Client: The target is a response regulator from Oscillospiraceae: MMEKILYVEDDLSLIDGLQYTLENSGYSVDNARTVQQALTLFKSNLYHLLLLDVTLPDGSGFDICKF

The starting nanobody is: QVQLQESGGGLVQAGGSLRLSCAASGSISSDASMGWYRQAPGKEREFVAGISALGSTDYADSVKGRFTISRDNAKNTVYLQMNSLKPEDTAVYYCAVRDRRVIRGPRPRLLIPFYWGQGTQVTVSS

Folding the sequences together gives this model.
Amino acid sequence: MMEKILYVEDDLSLIDGLQYTLENSGYSVDNARTVQQALTLFKSNLYHLLLLDVTLPDGSGFDICKF
Amino acid sequence: QVQLQESGGGLVQAGGSLRLSCAASGSISSDASMGWYRQAPGKEREFVAGISALGSTDYADSVKGRFTISRDNAKNTVYLQMNSLKPEDTAVYYCAVRDRRVIRGPRPRLLIPFYWGQGTQVTVSS
């Protein structure tokens, strides 16, 4: 099973490089740019790693997982 | 490497009870949180209950008063006691562990490992 990463980053200049590196290392990567986008993705997928910028346009990265 | 083994699912009549267990093998951090999510057919996965290493609990509104989460830290095992079951509780129940967050890199980011069980079916007949 391919490990799945939720990458939460709002800065477009940073996204392509890190996502490319992770995908070339064999991970499936979804990107969200806001807390709300991240929550929608988290509810629809079983992620094995969350990689979060702490400060996002609509809140904190700490708000993305409840428990 | 952490592996989660769920047990306790099955078929039960409405009003009945089940107790789910999930044992974590391998190393998890002493401050990891454990919990349960569920997914009914055709629906999004939803949070059910969680418990921190210090014993703080949280529940979805739909299960408060009927479900109780507990954990045995010596066994790295989390339990979900499900009472007064309703047909709406029918779902695959997934054990989850949220391990210790790590801050890495020169533009520091928060890394949060998650581990998931394979799921156990709970079916509540009317």

Consultant: Every structure and verdict here comes from computation, not from measurement.

Client: Numbering sequentially along each chain, binder Gly35 grazes target Phe67 and binder Ala96 rests against it. Can p.Gly35Ala/p.Ala96Glu be regarded as beneficial for engagement?

Consultant: No, it is predicted to be detrimental. No reliable binding pose emerges. A charged glutamate may suit the aromatic ring poorly, though either edit could be responsible.

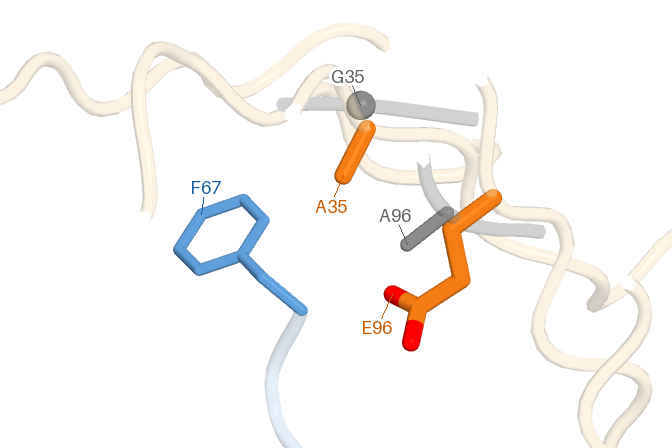
Binder p.Gly35Ala/p.Ala96Glu beside target Phe67, with old side chains gray, new ones orange and target residues blue. In every panel, a dashed line is a polar contact in that particular model; a bond that most other predictions lack is treated as absent in the text.

Client: Binder Ala96 meets target Phe67, while binder Leu110 pairs backbones with target Leu52 and touches target Leu52 and Phe62. Is p.Ala96Ser/p.Leu110Gly better, worse or a tie?

Consultant: Worse, by prediction, and its placement is uncertain. Glycine probably removes hydrophobic contact and loosens the CDR3 loop, but serine may contribute.

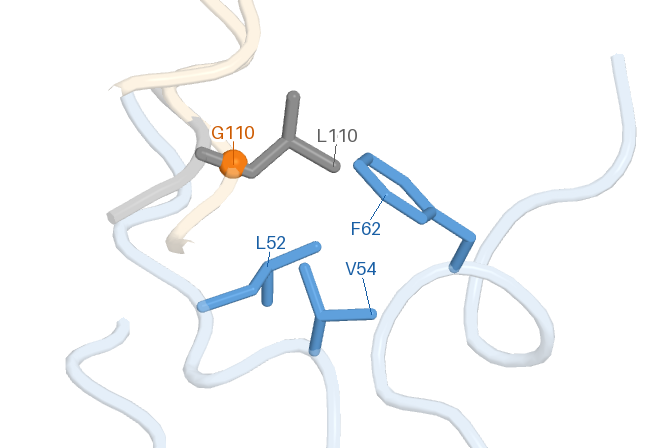
Binder p.Leu110Gly with target Leu52, Val54 and Phe62.

Client: What do you predict for p.Gly35Pro/p.Arg98Tyr/p.Arg100Glu/p.Arg109Lys? In the binder, Gly35 grazes target Phe67, Arg98 touches that residue and hydrogen-bonds to its backbone, and Arg100 has no steady partner. Arg109 salt-bridges target Glu9 and touches target Leu51 and Leu52.

Consultant: Probably stronger engagement, so this candidate becomes the working design. The new Lys109 bridges both target Glu9 and Asp53, Tyr98 meets target Cys65, and Glu100 meets target Phe62; Pro35 has no lasting contact. Lysine plausibly suits the acidic pair, but the edits share the credit.

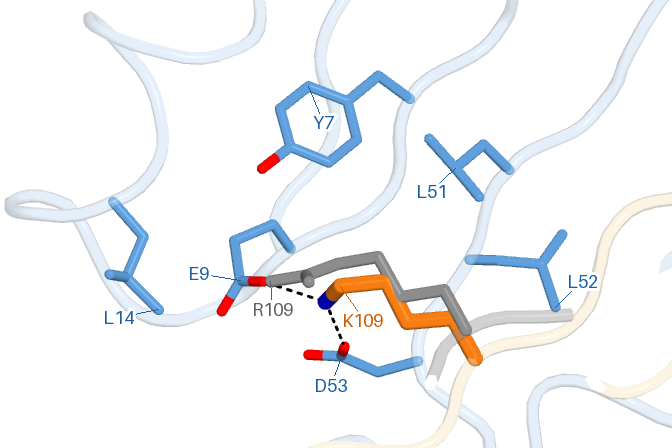
Binder p.Arg109Lys with target Glu9, Leu51, Leu52 and Asp53.

Client: Binder Asp58 has no steady partner, and binder Pro108 only brushes target Val54. Does p.Asp58Asn/p.Pro108Glu sacrifice binding strength?

Consultant: No, predicted strength improves, and both edits are kept. Binder Asn58 stays unengaged, while Glu108 lies against target Val54 and pairs backbones with it. Unlike proline, glutamate has a backbone NH and more freedom, which may help extend the pairing.

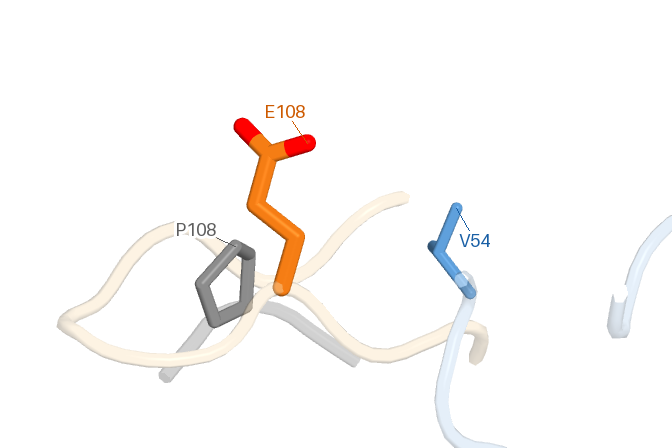
Binder p.Pro108Glu with target Val54.

Client: Binder Ile112 touches target Leu50 and pairs backbones with it; binder Pro113 rests on target Leu49. Does p.Ile112Asn/p.Pro113Thr reduce the hold?

Consultant: No, the modelled hold becomes firmer, and both edits join the working design. Binder Asn112 keeps the backbone bond and touches target Leu50 and Cys65, while Thr113 makes only glancing contact. Binder Pro35, Asn58 and Tyr98 now engage target Phe67, although binder Tyr37 loses contacts. The loop may be letting the whole binder settle differently.

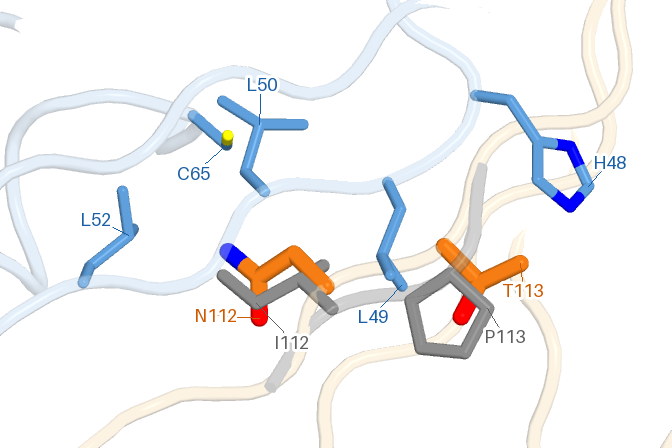
Binder p.Ile112Asn/p.Pro113Thr with target His48, Leu49, Leu50 and Cys65.

Client: Binder Glu108 and Asn112 pair with the backbones of target Val54 and Leu50, respectively. Can p.Glu108Arg/p.Asn112Leu be considered beneficial?

Consultant: No, it is predicted to be detrimental. Both bonds survive, but Leu112's side chain meets target Leu52 instead of Leu50, and binder Tyr98 loses target Cys65. Leucine may displace its neighbours, though arginine's share is unknown.

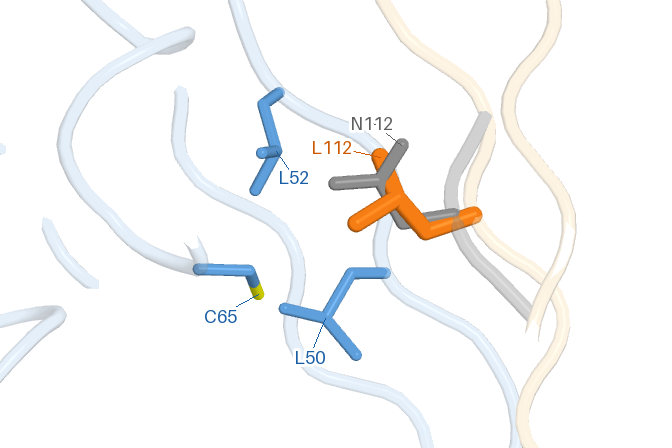
Binder p.Asn112Leu with target Leu50, Leu52 and Cys65.

Client: Binder Lys109 bridges target Glu9 and Asp53; binder Asn112 touches target Leu50 and Cys65. Tag p.Lys109Arg/p.Asn112Ile as better, worse or tie.

Consultant: Worse, by a large predicted margin. The salt bridges persist and both new side chains reach target Leu52, yet binder Pro35, Asn58 and Tyr98 release target Phe67. That loss may outweigh the added local contact.

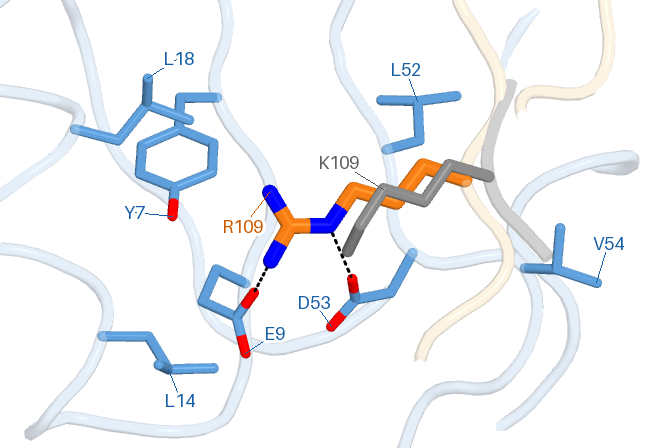
Binder p.Lys109Arg with target Glu9, Leu52 and Asp53.

Client: Binder Ser33 touches target Phe67, and binder Tyr115 lies against target His48. What follows from p.Ser33Phe/p.Tyr115Asn?

Consultant: Probably much weaker engagement. Without a dependable pose, crowding near target Phe67 and lost aromatic contact at target His48 are only possibilities.

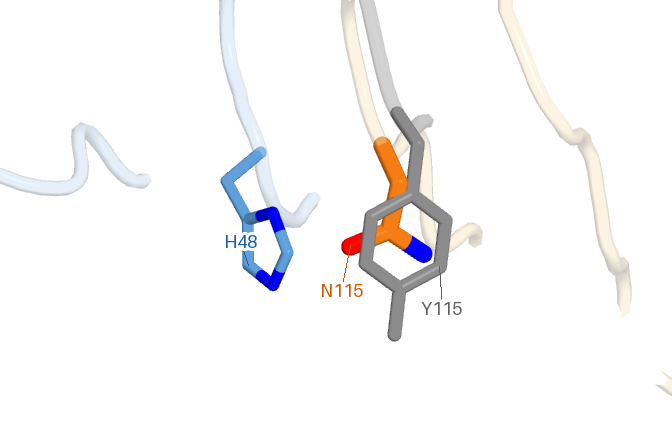
Binder p.Tyr115Asn with target His48.

Client: Binder Gly50 skims target Phe67, and binder Leu111 contacts target Leu49. Does p.Gly50Leu/p.Leu111Asn sacrifice strength?

Consultant: Yes, a great deal of predicted strength, and the candidate cannot be placed reliably. Leucine may not fit where glycine does, and asparagine may be a poor partner for a nonpolar neighbour.

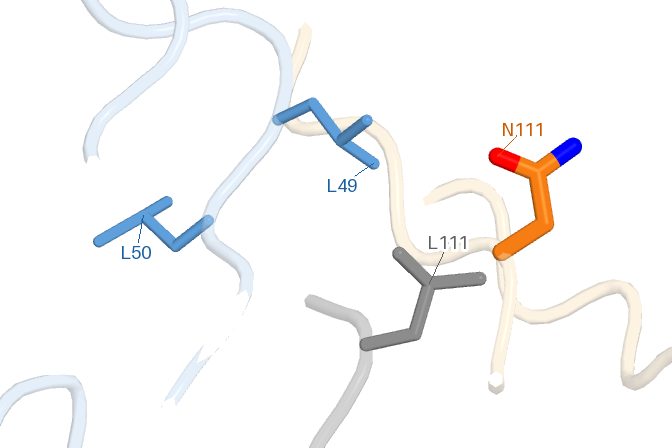
Binder p.Leu111Asn, overlaid on the working design's pose, with target Leu49 and Leu50.

Client: Binder Lys109 bridges the target's acidic pair, and binder Leu111 touches target Leu49. Does p.Lys109Leu/p.Leu111Met reduce the hold?

Consultant: Yes, the expected hold is greatly reduced. Binder Leu109 touches target Asp53 but forms no salt bridges, while Met111 contacts target Leu49 and Leu51. Lost charge pairing is a likely cause, although binder Pro35 and Tyr98 also leave target Phe67.

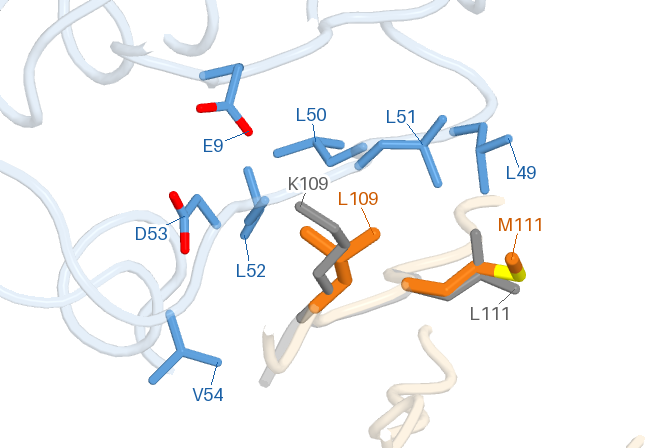
Binder p.Lys109Leu/p.Leu111Met with target Glu9, Leu49, Leu51 and Asp53.

Client: Binder Leu110 sits against target Leu52, Val54 and Phe62, and binder Tyr115 against target His48. Is p.Leu110Ile/p.Tyr115Phe predicted to strengthen or weaken binding?

Consultant: Neither; predicted binding stays about the same, so the working design stands. Binder Ile110 keeps those partners and adds target Gly61, while Phe115 disengages and binder Glu108 loses target Val54. Gains and losses may cancel.

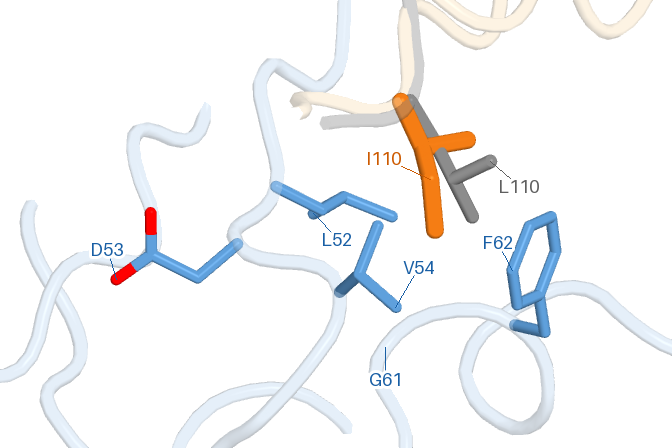
Binder p.Leu110Ile with target Leu52, Val54, Gly61 and Phe62.

Client: Binder Leu111 touches target Leu49. Binder Phe114 nestles among target Phe42, Leu50 and Cys65 and hydrogen-bonds through its backbone to target His48. Is p.Leu111Lys/p.Phe114Trp beneficial?

Consultant: No, it is predicted to be severely detrimental, with no trustworthy pose. Tryptophan may overfill the pocket, or lysine may put charge against a nonpolar surface.

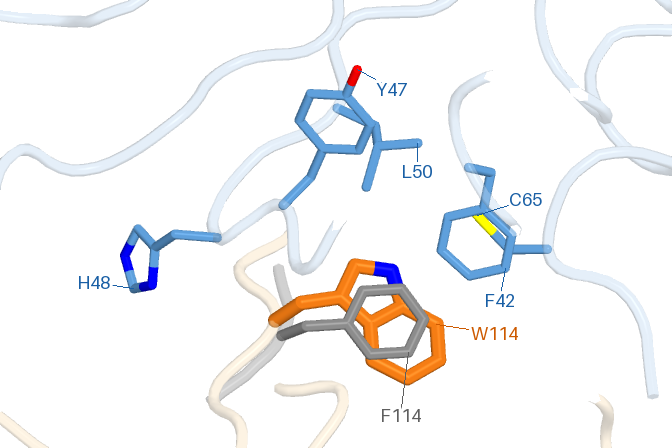
Binder p.Phe114Trp, overlaid on the working design's pose, with target Phe42, His48, Leu50 and Cys65.

Client: Binder Gly50 brushes target Phe67, and binder Asn112 contacts target Leu50 and Cys65. Better, worse or tie for p.Gly50Thr/p.Asn112Thr?

Consultant: Far worse, as computed. Binder Thr50 finds no steady partner, and Thr112 keeps its backbone bond to target Leu50 but no longer nestles against it. Binder Pro35, Asn58 and Tyr98 lose target Phe67, suggesting that either branched side chain could shift the binder.

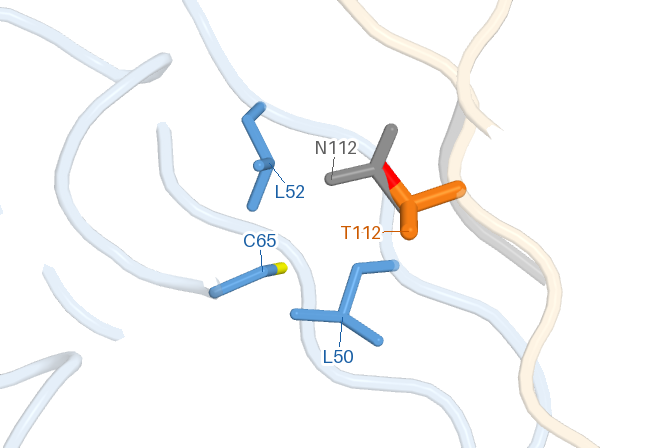
Binder p.Asn112Thr with target Leu50, Leu52 and Cys65.

Client: Binder Asn58 hydrogen-bonds to target Phe67's backbone, and binder Asn112 touches target Leu50 and Cys65. What do you expect from p.Asn58Asp/p.Asn112Ala?

Consultant: Probably weaker engagement. Binder Asp58 touches target Phe67 without that bond, and Ala112 no longer reaches target Cys65. Losing an amide donor and shortening a side chain could each matter.

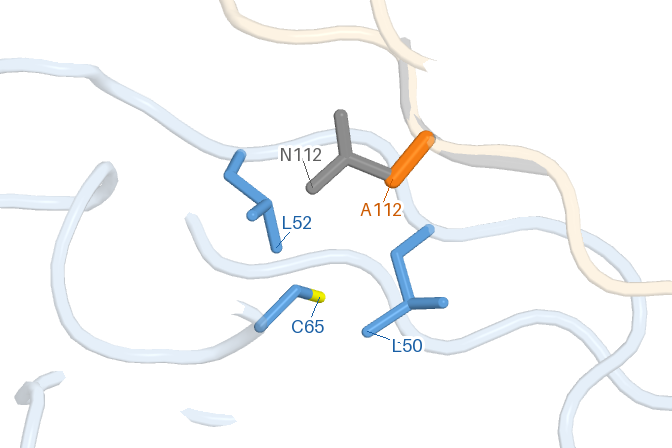
Binder p.Asn112Ala with target Leu50, Leu52 and Cys65.

Client: Binder Lys109 pairs with target Glu9 and Asp53, and binder Phe114 fills the hydrophobic pocket by target Phe42. Does p.Lys109Leu/p.Phe114Glu sacrifice strength?

Consultant: Yes, predicted strength falls sharply, and no credible pose remains. Both edits look mismatched: a nonpolar group facing acids, and an acid facing nonpolar groups.

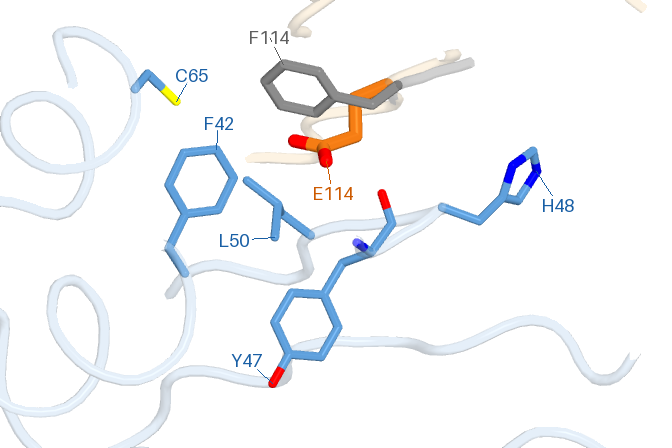
Binder p.Phe114Glu with target Phe42, His48, Leu50 and Cys65.

Client: In the binder, Asn58 bonds to target Phe67, Tyr98 touches target Cys65 and Phe67, Leu110 meets target Leu52, Val54 and Phe62, and Thr113 grazes target His48 and Leu49. Does p.Asn58Asp/p.Tyr98Phe/p.Leu110Ile/p.Thr113Tyr reduce the hold?

Consultant: Yes, the modelled hold is reduced. Binder Phe98 and Ile110 retain those partners and Tyr113 settles on target Leu49, but binder positions 58 and 108 lose their hydrogen bonds. The loss at 108 also occurs in the tied candidate, so Asp58 is a plausible, unproven culprit.

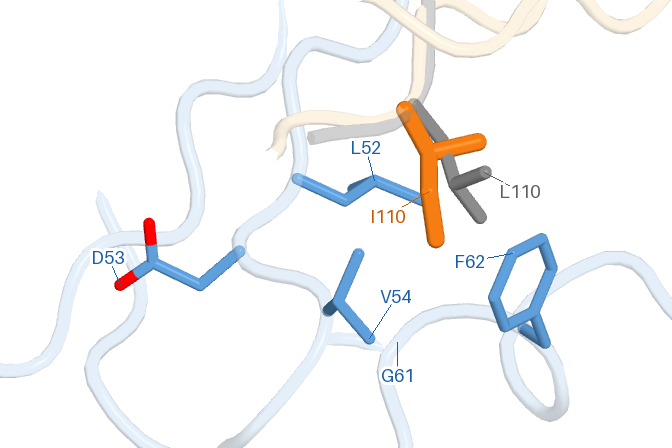
Binder p.Leu110Ile with target Leu52, Val54, Gly61 and Phe62.

Client: Which design is best overall?

Consultant: The working design, predicted to bind far better than the start, carries p.Gly35Pro/p.Asp58Asn/p.Arg98Tyr/p.Arg100Glu/p.Pro108Glu/p.Arg109Lys/p.Ile112Asn/p.Pro113Thr. Its sequence is: QVQLQESGGGLVQAGGSLRLSCAASGSISSDASMPWYRQAPGKEREFVAGISALGSTNYADSVKGRFTISRDNAKNTVYLQMNSLKPEDTAVYYCAVYDERVIRGPREKLLNTFYWGQGTQVTVSS

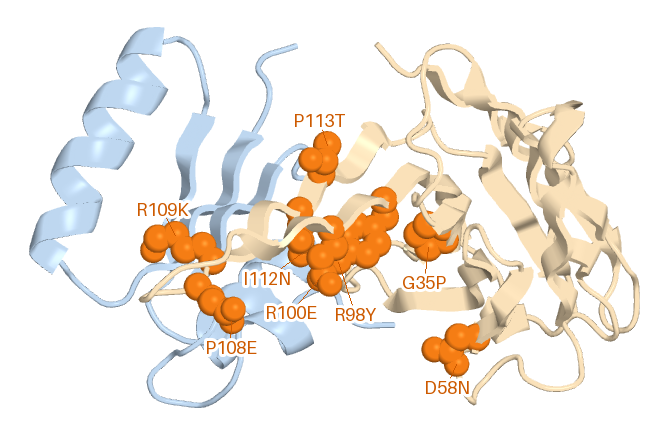
The final complex, with the target pale blue, the binder pale orange and side chains that differ from the start as orange spheres.

Client: What does this target want from a binder?

Consultant: The predictions favor a CDR3 that runs alongside the target's strand, with binder positions 108, 110, 112 and 114 pairing backbones with target Val54, Leu52, Leu50 and His48. Along that binder stretch, they favor lysine at 109 for the acidic pair, leucine or isoleucine at 110, leucine at 111, asparagine at 112 and phenylalanine at 114.

Around target Phe67, they favor binder Pro35, Tyr98 and an amide donor at 58, with small residues at 33, 50 and 96. The binder's framework contributes too, through Arg45 and Trp116 bonding to the target's backbone.

They disfavor removing the charge at binder 109, placing polar or charged groups at 96, 111 or 114, enlarging 114, and replacing Asn112, even with something more hydrophobic. Every candidate combines edits, so these preferences for individual positions remain inferences.